Side-chain edits in an antibody Fv against a streptococcal ESAT-6-like protein

A lone histidine stood out on the largely polar, helical site of the target, an ESAT-6-like protein from Streptococcus. In the starting model, aromatic rings from the binder, an antibody Fv, rested against it. Every structure here was predicted, and every binding outcome was inferred from those predictions without any measurement.

Target sequence: MAEISLSPEQLTSQAAVYSNARDQIEAAIQTVNTANGEMQAHWKGSAFQSYLEQYQQLHGDVVKFQELLSSINQQLVSYANTVSERDTADANSFGFKG

Starting Fv: VH: QVQLQESGPGLVKPSETLSLTCTVSGFSVTLAHVHWVRQAPGKGLEWLGVINSNGNTHYNTPFTSRLTISVDTSKNQFSLKLSSVTAADTAVYYCARGEFGAFDHWGQGTLVTVSS VL: EIVLTQSPDFQSVTPKEKVTITCRASQSIWGYLHWYQQKPDQSPKLLIKHASELESGIPSRFSGSGSGTDFTLTINSLEAEDAATYYCQQNYAYPFTFGQGTKLEIK

HC and LC mark the binder's heavy and light chains, each numbered sequentially rather than by an antibody scheme. The HC loops initially covered target A16 to E26, the third LC loop ran along target E26 to T34, and the first LC loop met target Y55, Q56 and that histidine, H59. Each round edited the parent sequence, meaning the best design up to that point.

1. The edit was S to G at position 53 in the second HC loop, where serine hydrogen-bonded to target N20. It appeared detrimental to predicted binding, and the parent sequence stood. The variant could not be placed reliably on the target. Glycine has no hydroxyl and loosens the backbone, either of which may have hurt.

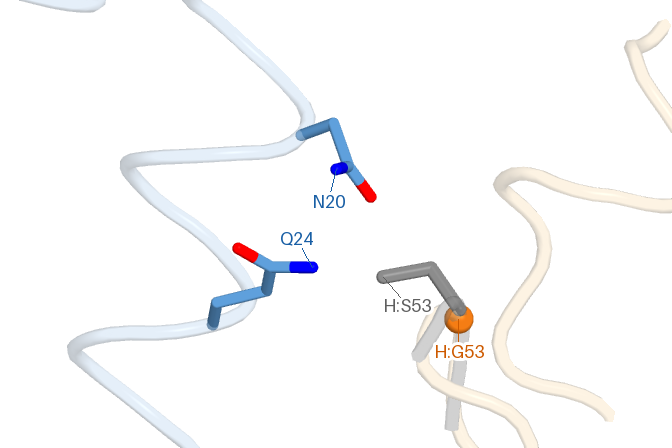
HC S to G at position 53 beside target N20 and Q24, with the old side chain gray, the new residue orange and target residues blue. Here and below, any dashes link polar atoms that lie close in one sampled model; a bond that most other predictions lack is treated as absent in the text.

2. Next came S to T at HC position 53, replacing the same partner of target N20. With threonine in place, predicted binding was far stronger than for the parent sequence, and the edit was carried forward. HC T53 hydrogen-bonded to both target N20 and Q24. Elsewhere, HC F100 gained a backbone hydrogen bond to target D23 and LC Y32 met target I29, while HC L31 left target A16. Threonine's branched side chain probably held the hydroxyl in a useful orientation between the amides.

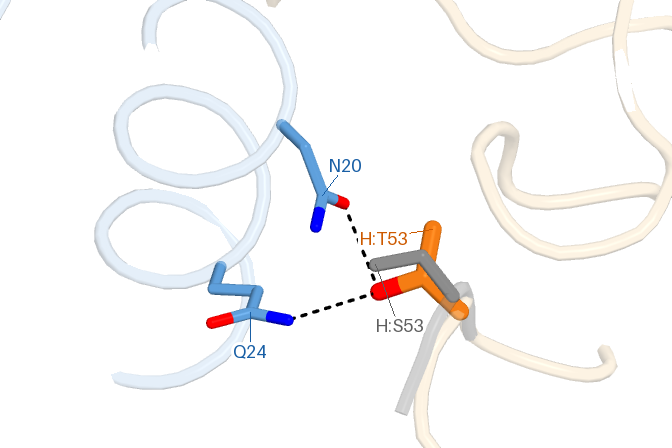
HC S to T at position 53, with target N20 and Q24.

3. The edit was W to F at position 30 in the first LC loop, where tryptophan lay against target Y55, Q56 and H59. In the predictions, this variant seemed to bind far less strongly than the parent sequence and was dropped. No dependable pose emerged, but the smaller ring may have covered too little of that patch.

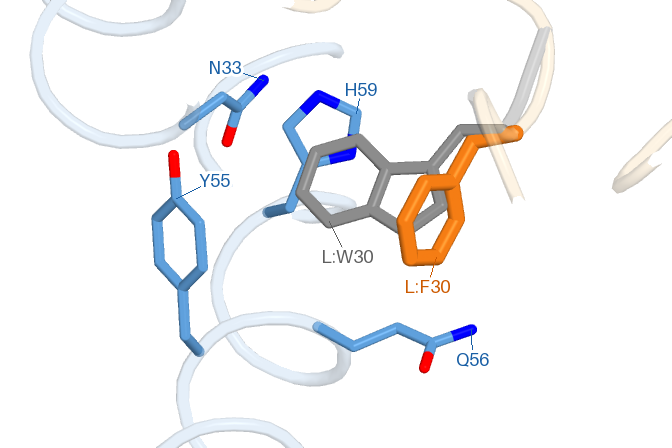
LC W to F at position 30, laid onto the parent's pose near target Y55, Q56 and H59.

4. This round changed G to Q at position 98 in the third HC loop, where glycine only grazed target D23. Bearing glutamine, the binder was predicted to bind more strongly, and it became the parent sequence. HC Q98 packed against target D23, plausibly filling space that glycine left empty. HC L31 regained target A16, and HC T53 added packing on target N20. Meanwhile, HC E99 traded its salt bridge with target R22 for a hydrogen bond to target S19, and HC F100 left target Q66.

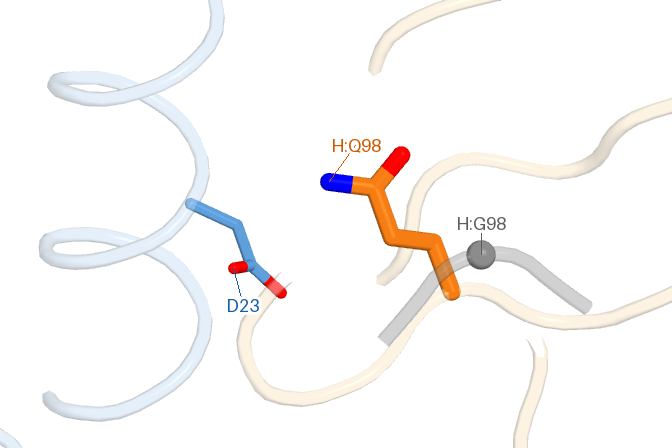
HC G to Q at position 98, with target D23.

5. The edit was W to N at LC position 30, replacing the ring that covered target Y55, Q56 and H59. It appeared severely detrimental to modelled binding and was not kept. The complex was too uncertain to read contacts from. Since both a small amide and phenylalanine fell short, the patch probably favored tryptophan's broad surface.

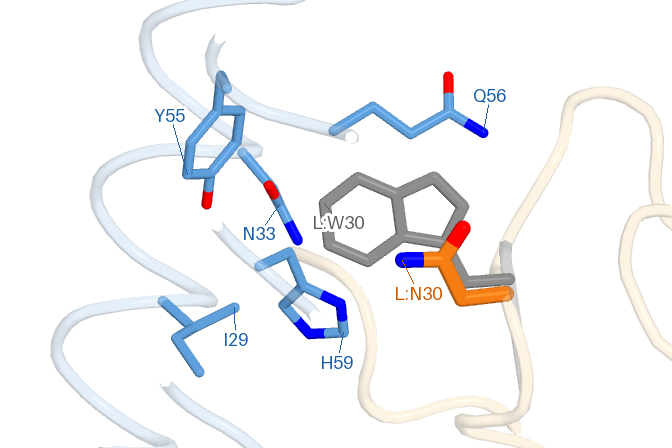
LC W to N at position 30, overlaid on the parent's pose near target Y55, Q56 and H59.

6. The edit was Y to P at position 92 in the third LC loop. Tyrosine leaned on target N33 and hydrogen-bonded to it through the backbone. With proline in place, computed binding was far weaker than for the parent sequence, which stayed. There was no trustworthy pose to inspect. Losing the ring or constraining the loop's backbone could have been responsible.

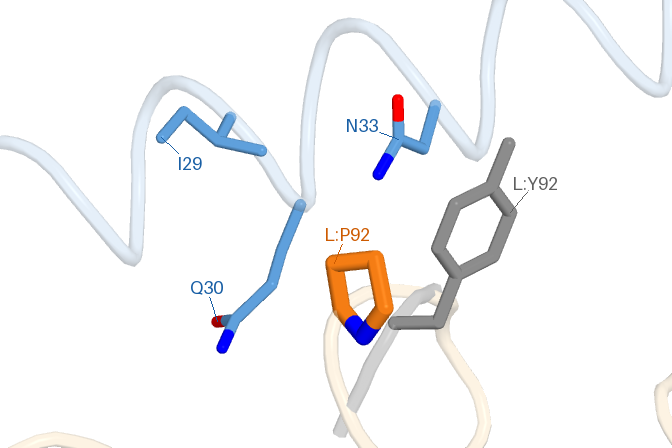
LC Y to P at position 92, laid onto the parent's pose near target I29, Q30 and N33.

7. This round changed L to N at position 31 in the first HC loop, where leucine now touched target A16, V17 and N20. The modelled variant seemed to bind less strongly than the parent sequence and was set aside. Asparagine merely brushed target N20, and HC Q98 lost its packing on target D23. A polar amide likely suited the small hydrophobic patch less well than leucine.

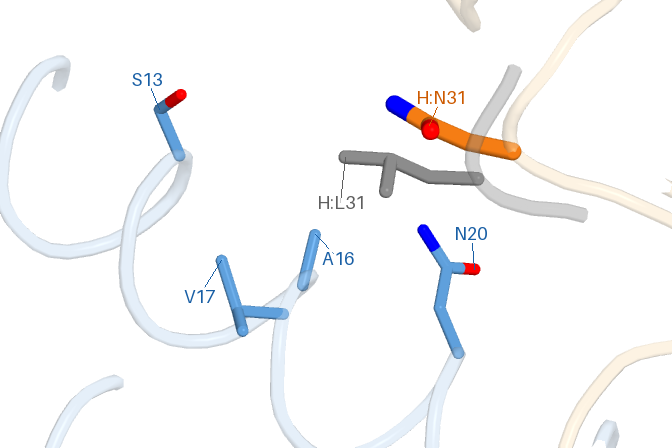
HC L to N at position 31, with target S13, A16, V17 and N20.

8. The edit was H to R at position 58 in the second HC loop, where histidine made only glancing contact with target T31. Bearing arginine, the binder was predicted to bind far less strongly, so histidine stayed. No reliable pose was found, and the faint original contact did not explain so large a loss. Arginine's length or charge may have been hard to accommodate.

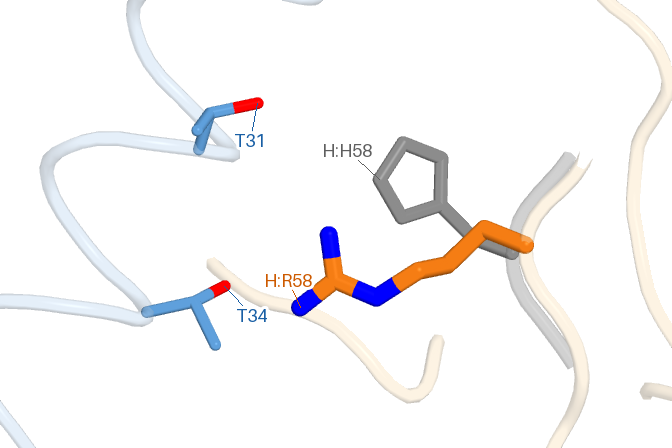
HC H to R at position 58, overlaid on the parent's pose near target T31 and T34.

9. Next was E to D at position 99 in the third HC loop. Glutamate hydrogen-bonded to target S19 and sat near the like-charged target D23. The edit appeared beneficial to predicted binding and entered the parent sequence. HC D99 formed a salt bridge with target R22, though it remained close to target D23. HC F100 regained target Q66 while leaving S19 and S70, and HC Q98 stopped packing on target D23. The shorter side chain probably positioned its carboxylate better for the arginine.

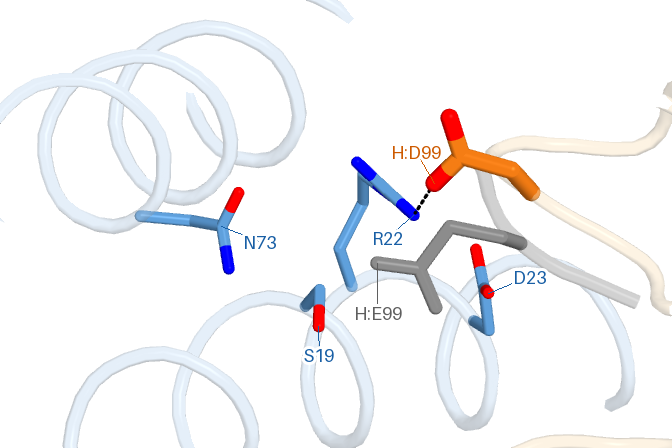
HC E to D at position 99, with target S19, R22 and D23.

10. The edit W to F at LC position 30 recurred on the updated parent sequence, whose tryptophan still covered target Y55, Q56 and H59. With phenylalanine in place, predicted binding was again far weaker, and tryptophan stayed. This time contacts could be read: LC F30 kept target Q56 and H59 but lost Y55, while HC F100 picked up target S70. That supported the idea that spanning the patch took the larger ring system.

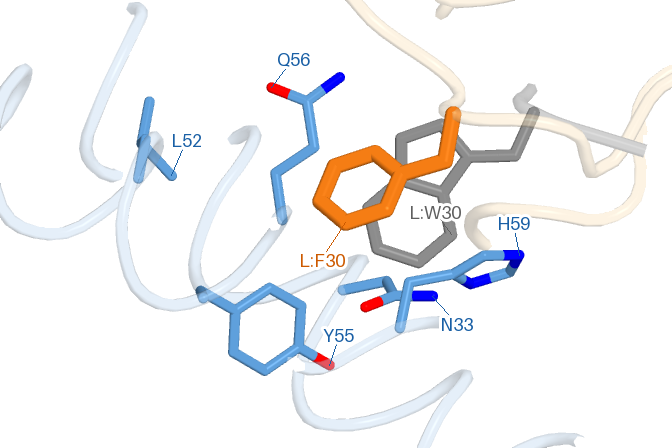
LC W to F at position 30, with target L52, Y55, Q56 and H59.

11. The edit was Y to K at position 94 in the third LC loop. Tyrosine packed against and hydrogen-bonded to target Q30, while its backbone bonded to target T34. The computed variant seemed to bind far less strongly than the parent sequence and was discarded. Lysine kept only the backbone bond, and the pose shifted. LC Y32 gained target I29, but HC H33 lost its bond to the target D23 backbone, and packing on target N20 and T34 thinned. The tyrosine's hold on target Q30 likely helped orient the whole Fv.

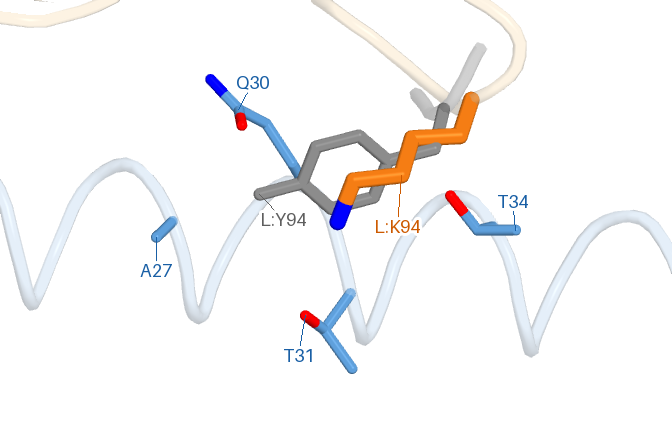
LC Y to K at position 94, with target A27, Q30, T31 and T34.

12. This round changed Y to S at LC position 92, where tyrosine had packing and a backbone bond with target N33. Bearing serine, the binder was expected to bind far less strongly, and the parent sequence stood. Serine kept the backbone bond and added a side-chain bond to target N33, but lost the packing. The Fv moved, with HC L31 and T53 losing contacts to target N20 as new HC bonds formed to target D23 and E26. Extra hydrogen bonds apparently could not replace the ring.

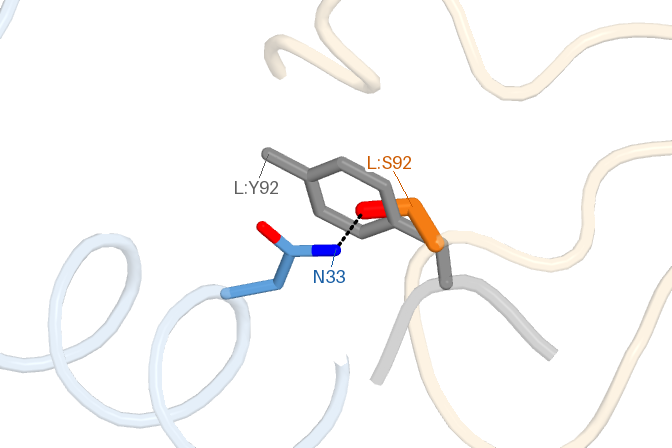
LC Y to S at position 92, with target N33.

13. The edit was N to Q at LC position 91, where asparagine hydrogen-bonded to target E26 and, through its backbone, to target Q30. It appeared detrimental to computed binding and was not retained. Glutamine kept only the backbone bond. HC D99 also exchanged its salt bridge with target R22 for a bond to target S19, amid repacking of that loop. The extra methylene probably carried the amide out of position for target E26.

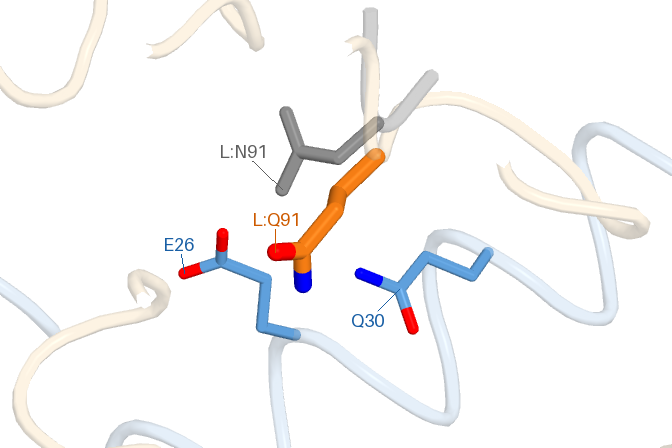
LC N to Q at position 91, with target E26 and Q30.

14. Next came Y to E at LC position 92, again replacing the tyrosine against target N33. With glutamate in place, modelled binding was far weaker than for the parent sequence, so tyrosine remained. Glutamate preserved the packing and backbone bond and added a hydrogen bond to target N33, although HC T53 lost its hold on target N20. The local contacts did not explain the drop. Together with proline and serine, it suggested that the aromatic ring mattered, perhaps by supporting the loop.

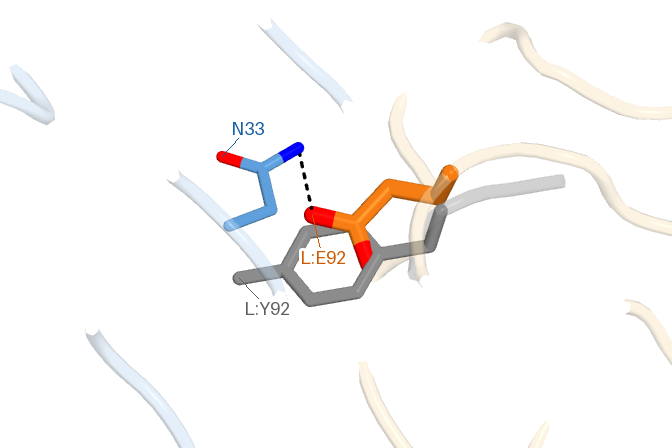
LC Y to E at position 92, with target N33.

15. The edit was A to L at position 93 in the third LC loop, where alanine nestled against target N33 and T34. By prediction, this variant seemed to bind far less strongly than the parent sequence and was dropped. Its placement was uncertain, but leucine may have been too bulky for a spot so close to the helix.

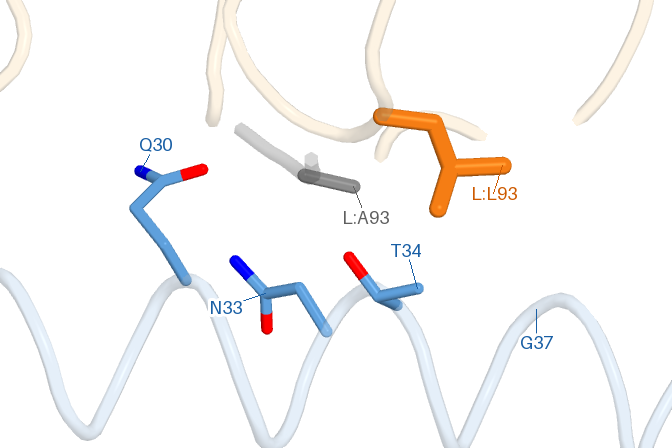
LC A to L at position 93, laid onto the parent's pose near target N33, T34 and G37.

16. This round changed F to L at position 100 in the third HC loop. Phenylalanine lay against target R22 and Q66, with a backbone bond to target D23. Bearing leucine, the binder was predicted to bind less strongly, and the edit was not kept. Leucine touched target R22 and E26 but lost target Q66 and the backbone bond. The flat ring probably bridged the neighboring helices better.

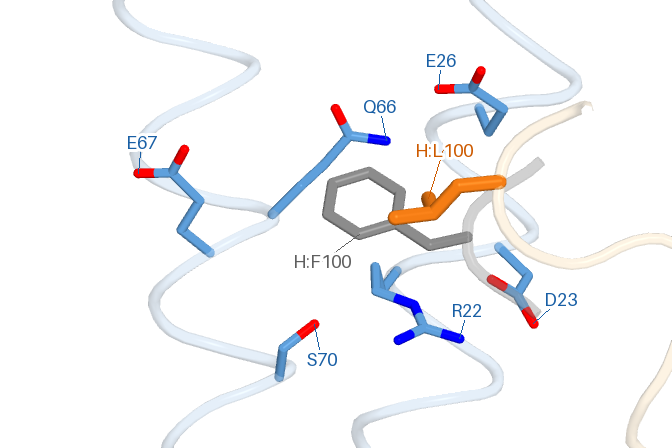
HC F to L at position 100, with target R22, D23, E26 and Q66.

17. The edit was A to H at LC position 93, replacing the methyl group beside target N33 and T34. It appeared strongly detrimental to predicted binding, leaving the parent sequence unchanged. No convincing pose resulted. As with leucine, crowding was the likely cause, since the chemically different replacements were both larger than alanine.

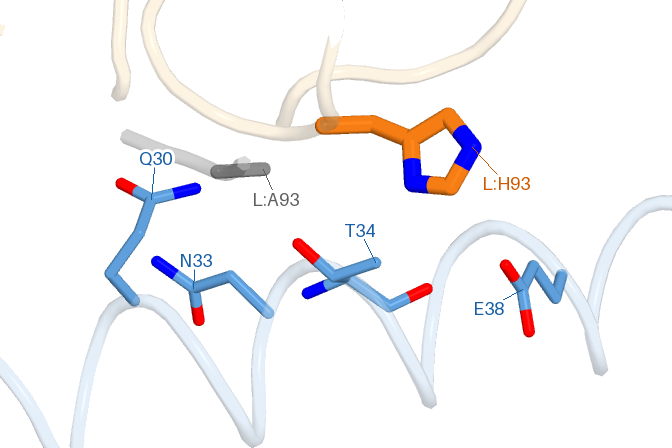
LC A to H at position 93, overlaid on the parent's pose near target N33, T34 and E38.

The best design overall came from round 9 and carried S to T at position 53, G to Q at position 98 and E to D at position 99, all in the HC. Its interface was modelled with confidence, and its predicted binding was far stronger than the start's.

Final Fv: VH: QVQLQESGPGLVKPSETLSLTCTVSGFSVTLAHVHWVRQAPGKGLEWLGVINTNGNTHYNTPFTSRLTISVDTSKNQFSLKLSSVTAADTAVYYCARQDFGAFDHWGQGTLVTVSS VL: EIVLTQSPDFQSVTPKEKVTITCRASQSIWGYLHWYQQKPDQSPKLLIKHASELESGIPSRFSGSGSGTDFTLTINSLEAEDAATYYCQQNYAYPFTFGQGTKLEIK

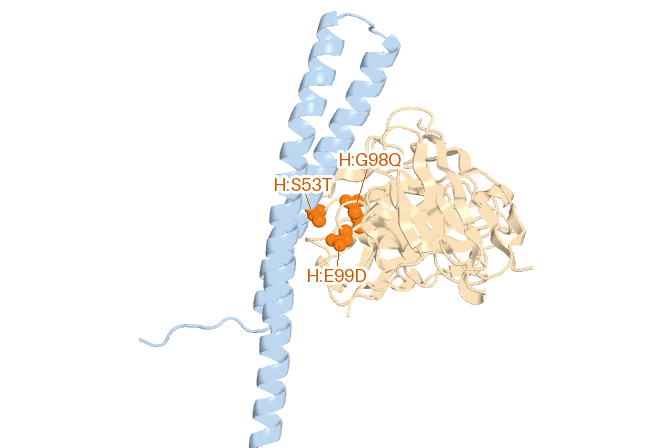
The whole final complex, with the target pale blue, the binder pale orange and side chains that differ from the start as orange spheres.

On the LC, the predictions favored large aromatics: W30 across target Y55, Q56 and H59, Y92 against target N33, and Y94 on target Q30. Alongside these, they favored a small residue at LC 93 and asparagine's short amide at LC 91 for target E26. LC Y32, LC F96 and HC H33 also formed part of the interface but were never varied.

On the HC, they favored hydrophobic L31 by target A16, the branched hydroxyl side chain of T53 between target N20 and Q24, a short acid at 99 facing target R22, and the F100 ring reaching target Q66. Glutamine outranked glycine at HC 98, although its packing on target D23 did not persist in the final model.

The predictions argued against shrinking or removing the tested aromatics, enlarging LC A93, lengthening LC N91, and placing asparagine at HC 31, glycine at HC 53 or arginine at HC 58. Polar as this site was, they favored well-fitted rings over replacements that offered an extra hydrogen bond.